Our starting design is a 66-residue minibinder of three helices, set against a mostly helical face of a bacterial DUF2383 domain-containing protein. All the structures and binding effects discussed here are computed predictions, and nothing has been measured.

The target: MNVQTKTDLRPETISKLQDLGRINLDSSKGFDDAAEHVKNPHLADLFRELATERRSQLNELNTFIDVNGEDTVVQGSYAAKFHRMWMKFRDSVSSDNAHTILSEAEYGEDQIKEAYEDALKETAGSPMNDVLQKQYAQVKSAHDRVRDLRDTTASK

The starting design: QGISAALIIILLQQIYIAALLGRAEEVYEEVKERYKDLLTEEQLRLLREYYEEVQEEVEEERRRRQ

The binder's first helix lies among three stretches of the target, roughly R22 to H37, Y78 to F89, and T100 to A115. Its second helix offers polar side chains to target E104, Y107 and E114, while its third runs from target F89 past M85 toward D19. Each variant is made from, and compared with, the best design so far, which we call the parent.

Should we prioritize L7I when choosing which binders to make? No, predicted binding falls. In the first helix, leucine rests against target T100, I101 and E104, whereas isoleucine reaches only T100 and I101. Both are hydrophobic, but isoleucine branches closer to the backbone, so shape probably matters here. The parent keeps leucine.

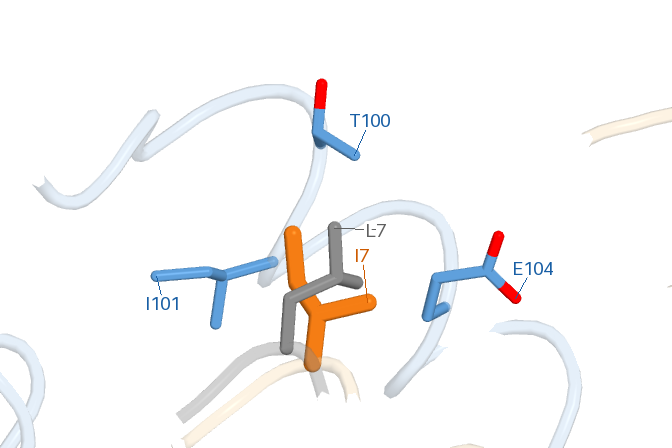
L7I beside target T100, I101 and E104, with the old side chain gray, the new one orange and target residues blue. These views use one predicted model apiece and draw its polar contacts as dashes; some don't hold up in repeat predictions, and the text doesn't count them.

Can you say whether Y16Q raises binding? It doesn't; predicted binding is flat. On the first helix, tyrosine lies against target D26 and Y78. Glutamine keeps those neighbors and adds a hydrogen bond to D26. The ring seems dispensable, yet the new bond brings no net gain, and the parent stands.

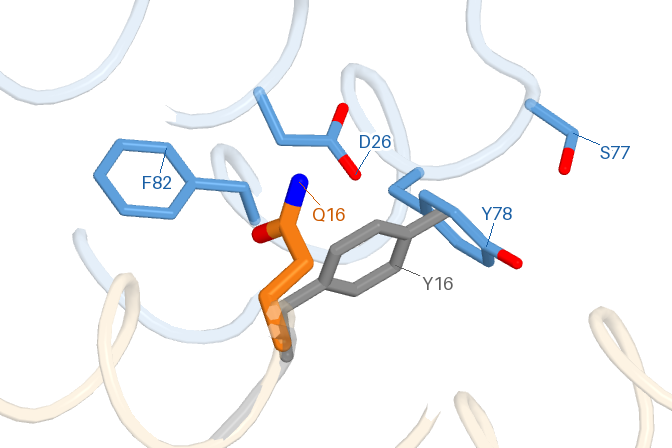
Y16Q with target D26, S77, Y78 and F82.

Would I9N/L11Y/Q13H hurt the binder's grip? Yes, it is predicted to weaken binding greatly. Binder N9 hydrogen-bonds to the backbone of target G30 but gives up isoleucine's contacts with D33, A34 and F82. Binder Y11 adds a hydrogen bond to target E104, and H13 bonds to the backbone of target D26 and S27 while leaving G30 and Y78. New polar bonds may repay lost packing poorly, though we cannot blame any single replacement. None is kept.

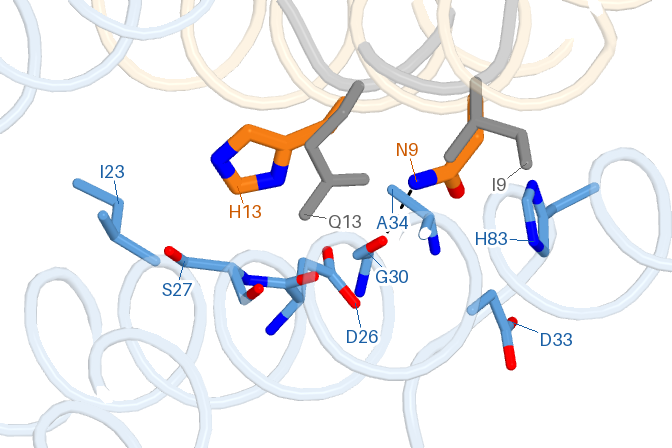
I9N and Q13H among target D26, S27, G30, D33, A34 and H83.

Does I10S deserve priority? No, predicted binding falls sharply. Isoleucine reaches from the first helix to target F31, E104 and A105. Serine trades that packing for a hydrogen bond to the E104 backbone. A small polar side chain probably leaves this largely hydrophobic space underfilled, and we retain isoleucine.

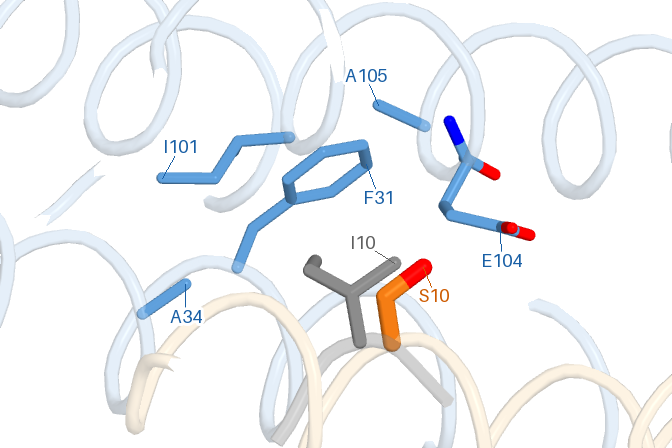
I10S with target F31, A34, I101, E104 and A105.

Does Y16R raise binding? It does, according to the prediction. Where tyrosine simply leans on target D26, arginine forms a salt bridge with it, and still lies against target Y78. Since glutamine's neutral hydrogen bond gains nothing, pairing opposite charges is a plausible source of the improvement. This variant becomes the parent.

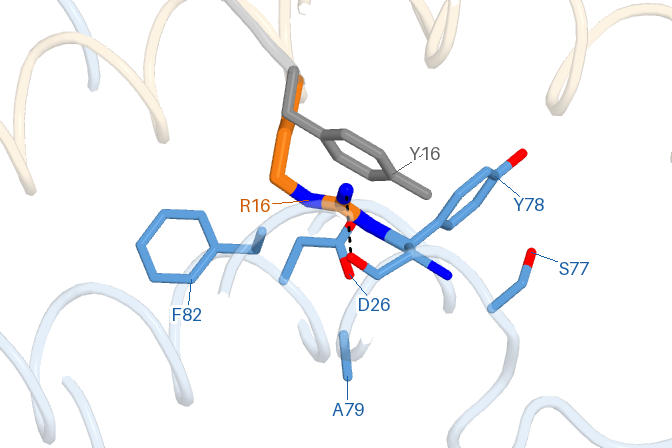
Y16R near target D26, Y78 and F82.

Would R23Y loosen the binder's hold? No, binding is expected to stay steady. Arginine on the second helix forms a salt bridge with target E114, while tyrosine only grazes Q111 and E114. That bridge apparently contributes little, so salt bridges are not all equally valuable. With nothing gained, R23 stays.

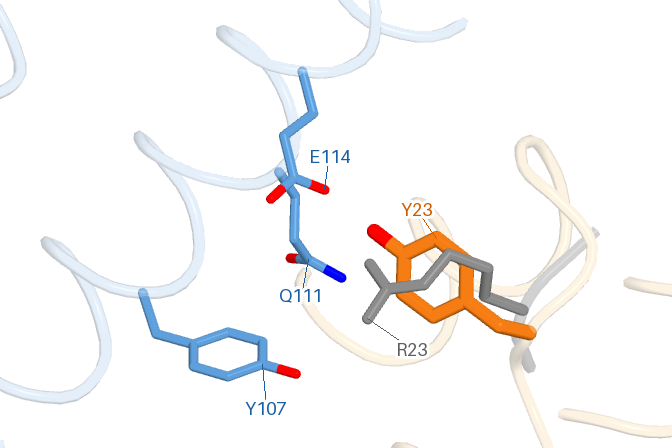
R23Y beside target Y107, Q111 and E114.

Should L7A/I9L/Q14G go high on our list? No, modelled binding drops. Binder A7 keeps target I101 but loses T100 and E104, and L9 loses target G30 and A34. Glycine at 14 preserves the backbone hydrogen bond to target Q111 but gives up glutamine's bonds to E104 and contact with Y107. Glycine also tends to destabilize helices. Any of these could contribute, and the parent is unchanged.

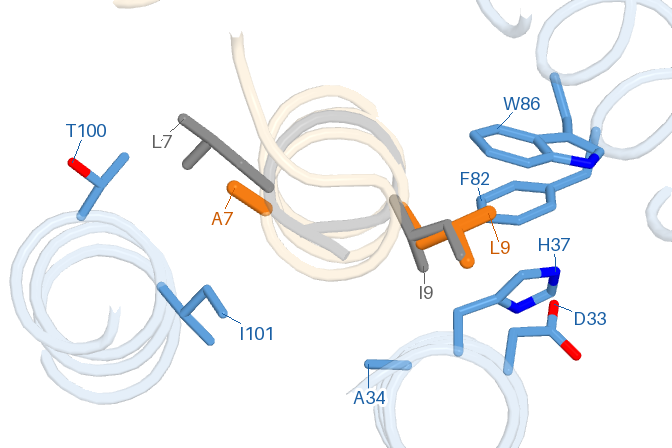
I9L and L7A with target D33, A34, H37, F82, W86, T100 and I101.

Can you tell whether L20M strengthens binding? It does, in the model. Near the end of the first helix, leucine touches target R22 and I23. Methionine holds both and extends to D19, while binder I17 also comes against target I23. The longer, more flexible chain seems to follow this surface better. We carry M20 forward with R16.

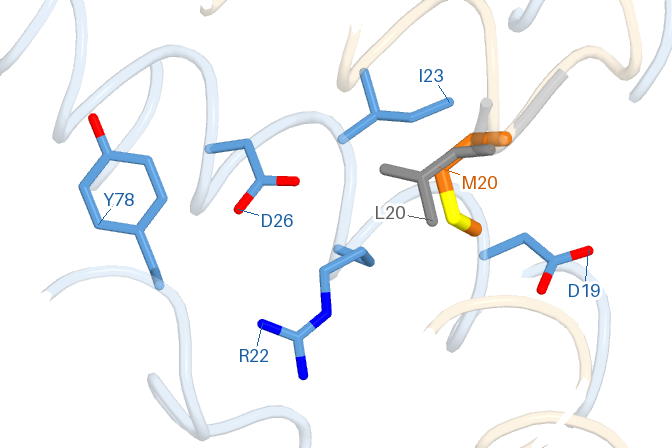
L20M with target D19, R22, I23, D26 and Y78.

Would E57K hurt the grip? Yes, it is predicted to weaken binding. Glutamate on the third helix hydrogen-bonds to target S77; lysine loses that bond and settles against Y78. It also brings positive charge near target K81, which may be unfavorable, and binder M20 loses its contact with target D19. Glutamate stays.

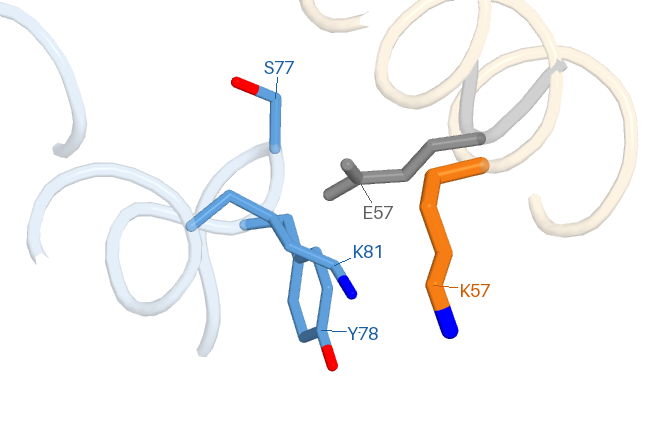
E57K beside target S77, Y78 and K81.

Is Q13F one to prioritize? No, computed binding falls. In this parent, glutamine touches target S27 and hydrogen-bonds to its backbone. Phenylalanine spreads across S27, G30 and F31 but cannot make that bond. In this setting the wider contact apparently fails to make up for the loss, so the parent stands.

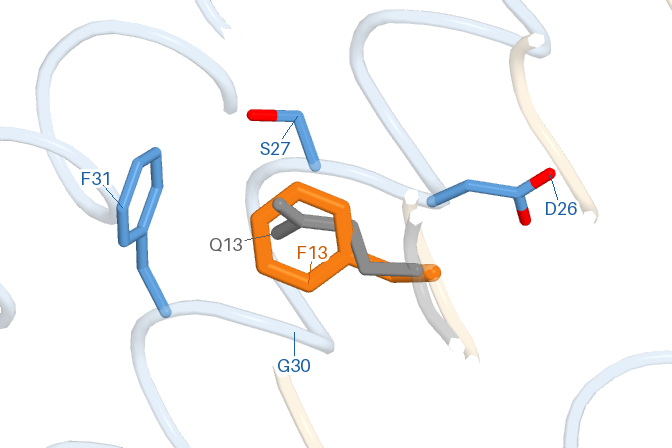
Q13F with target D26, S27, G30 and F31.

Does S4W raise binding? It doesn't; it lowers predicted binding a great deal. Serine, in the loop before the first helix, sits against target D96. Tryptophan lies against target S92 and V93 instead. These contacts hardly explain so large a loss. Perhaps the bulky ring suits the meeting of two loops poorly, or serine helps start the helix. We keep serine.

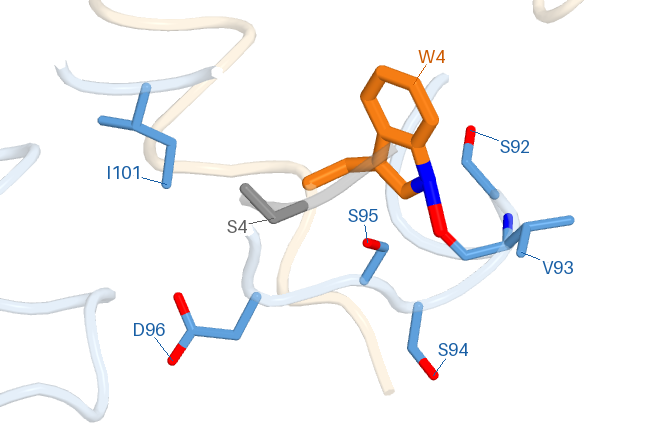
S4W beside the target loop from S92 to D96, and I101.

Would going back with R16Y cost any grip? Yes, predicted binding weakens. Arginine pairs with target D26 and touches Y78, despite lying near the like charge of target R22. Tyrosine retains only plain contact with D26. This supports the value of the salt bridge with M20 now present, and arginine remains.

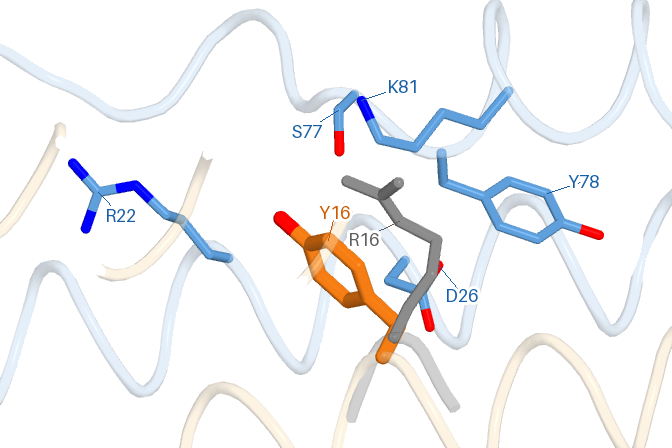
R16Y among target R22, D26, S77, Y78 and K81.

Should we prioritize I9A/Q14R/V54A? Yes, predicted binding rises. Binder R14 turns glutamine's hydrogen bonding with target E104 into a salt bridge, stays against Y107, and adds contact with G108 and a side-chain hydrogen bond to Q111. The smaller A9 keeps target D33, A34 and F82 while releasing G30, H37 and W86. Position 54, on the third helix, has no lasting target contact before or after. Arginine is a tempting explanation, but no variant isolates it. All three replacements enter the parent.

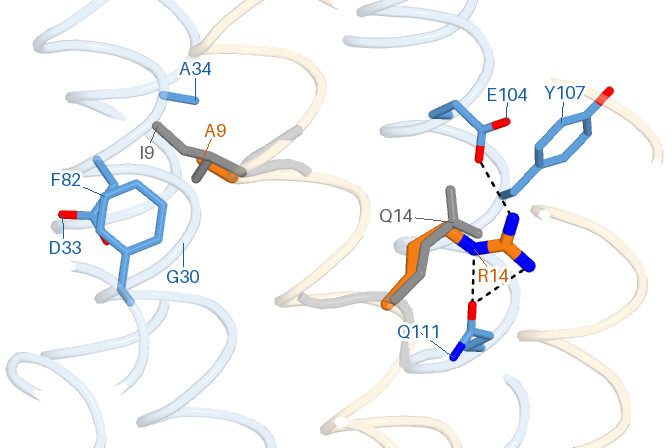
I9A and Q14R with target D33, A34, F82, E104, Y107 and Q111.

Can you say whether E57F improves binding? It doesn't; the prediction is flat. In this parent, binder E57 forms a salt bridge with target K81. Phenylalanine exchanges it for contact with target R22, Y78 and F82. Packing among aromatic rings may offset the lost charge pair, but there is no advantage, and we keep glutamate.

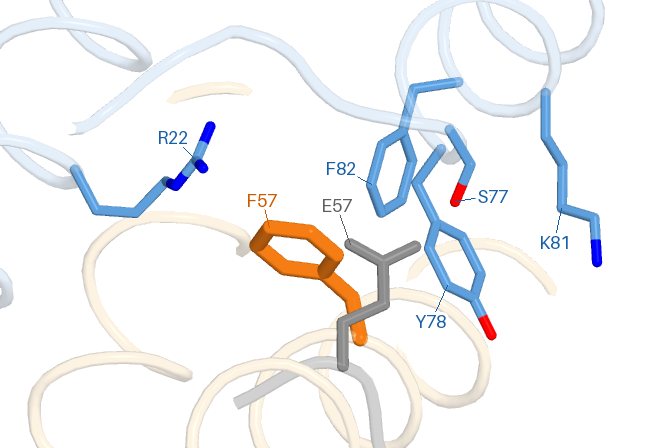
E57F near target R22, Y78, K81 and F82.

Would L21M weaken the hold on the target? No, modelled binding holds steady. Leucine at the end of the first helix meets target Q111 and A115, and methionine adds E114. The same replacement helps at position 20, but here the extra reach seems to find little of value. Leucine stays.

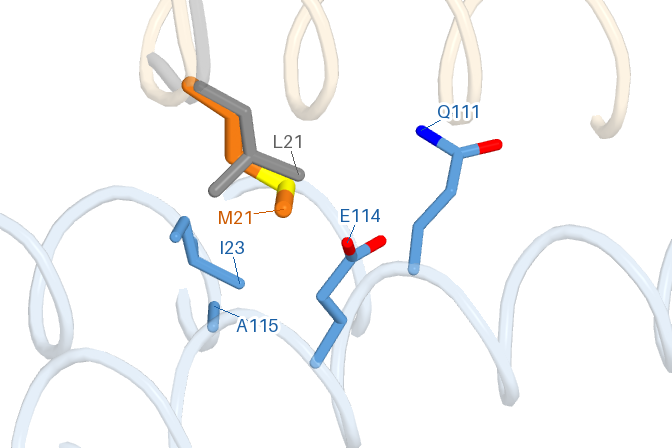
L21M with target I23, Q111, E114 and A115.

Is L7A/R16K/L39I worth making first? No, predicted binding declines. Binder A7 again loses target T100 and E104. K16 remains against target D26 and Y78 but, although positive, forms no salt bridge. In a binder loop, I39 loses leucine's contact with target F89. Each replacement gives something up, so we cannot apportion the loss, and none goes forward.

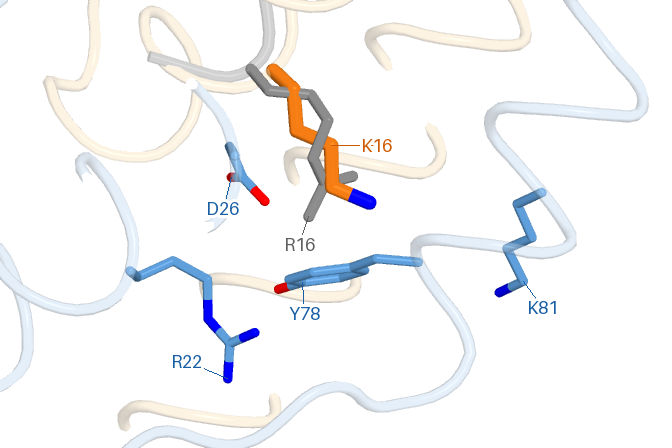
R16K beside target R22, D26, Y78 and K81.

Does Q13F raise binding now that the parent carries A9, R14 and A54? It doesn't; predicted binding is about level. Phenylalanine again gives up the hydrogen bond to the backbone of target S27. It keeps glutamine's contacts with S27, G30 and F31, and this time reaches target G108, which may explain why the earlier penalty disappears. A replacement's effect can depend on its neighbors. Glutamine stays.

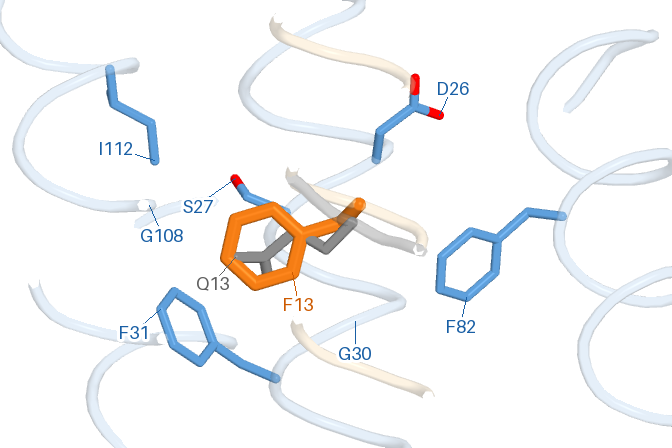
Q13F among target S27, G30, F31, G108 and I112.

Would Y50M hurt the binder's grip? No, binding is expected to hold. Tyrosine on the third helix touches target M85, while methionine nestles among F82, M85, W86 and F89. Meanwhile binder A5, A9 and L12 each lose a contact in that patch as other contacts form, suggesting that packing is mostly redistributed. The parent is unchanged.

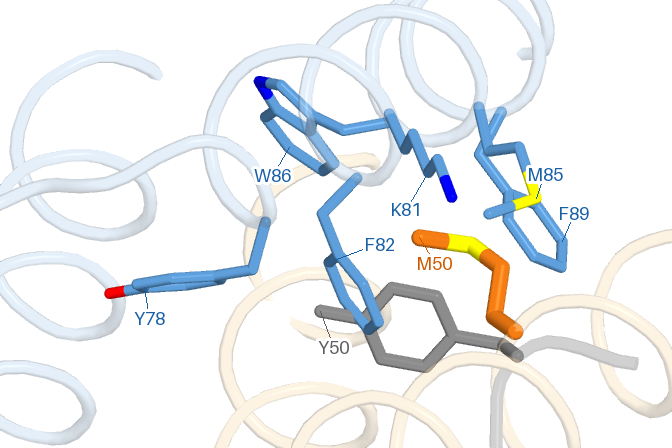
Y50M with target F82, M85, W86 and F89.

Should L38K get priority? There is no particular reason, as predicted binding is unchanged. Neither leucine nor lysine at this loop position stays in touch with the target, so the added charge probably has little to act on. We keep the parent.

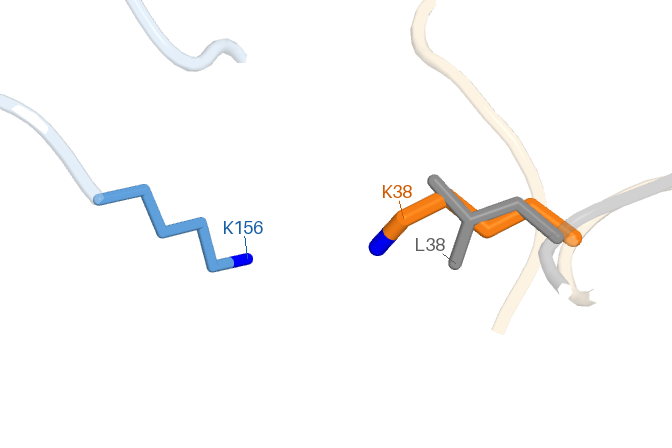
L38K with target K156.

The best design overall therefore carries I9A/Q14R/Y16R/L20M/V54A. It is predicted to bind far better than the starting design, and its interface is modelled with confidence.

Its sequence: QGISAALIAILLQRIRIAAMLGRAEEVYEEVKERYKDLLTEEQLRLLREYYEEAQEEVEEERRRRQ

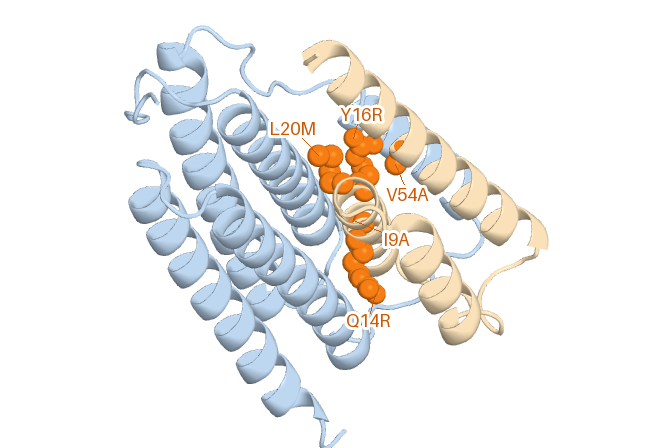
The whole final complex, with the target pale blue, the binder pale orange and side chains that differ from the start as orange spheres.

What, then, does this target want from a binder? The predictions favor a first helix with well-fitted hydrophobic side chains: leucine at 7 against target T100, I101 and E104, isoleucine at 10 against F31 and A105, and methionine at 20 along D19, R22 and I23. They also favor arginine at 16, paired with target D26. Arginine at 14, paired with target E104, is favored as part of a set with alanines at 9 and 54. Glutamine is the safer choice at 13, where phenylalanine at best matches it.

Binder positions 21, 23, 38 and 50 tolerate the replacements tried, and 57 accepts glutamate or phenylalanine. The predictions argue most strongly against tryptophan at 4, serine at 10 and the polar set I9N/L11Y/Q13H, and also against isoleucine at 7 and lysine at 57. Overall, they favor preserving the first helix's hydrophobic fit over trading it for hydrogen bonds, with arginines placed to reach target D26 and E104.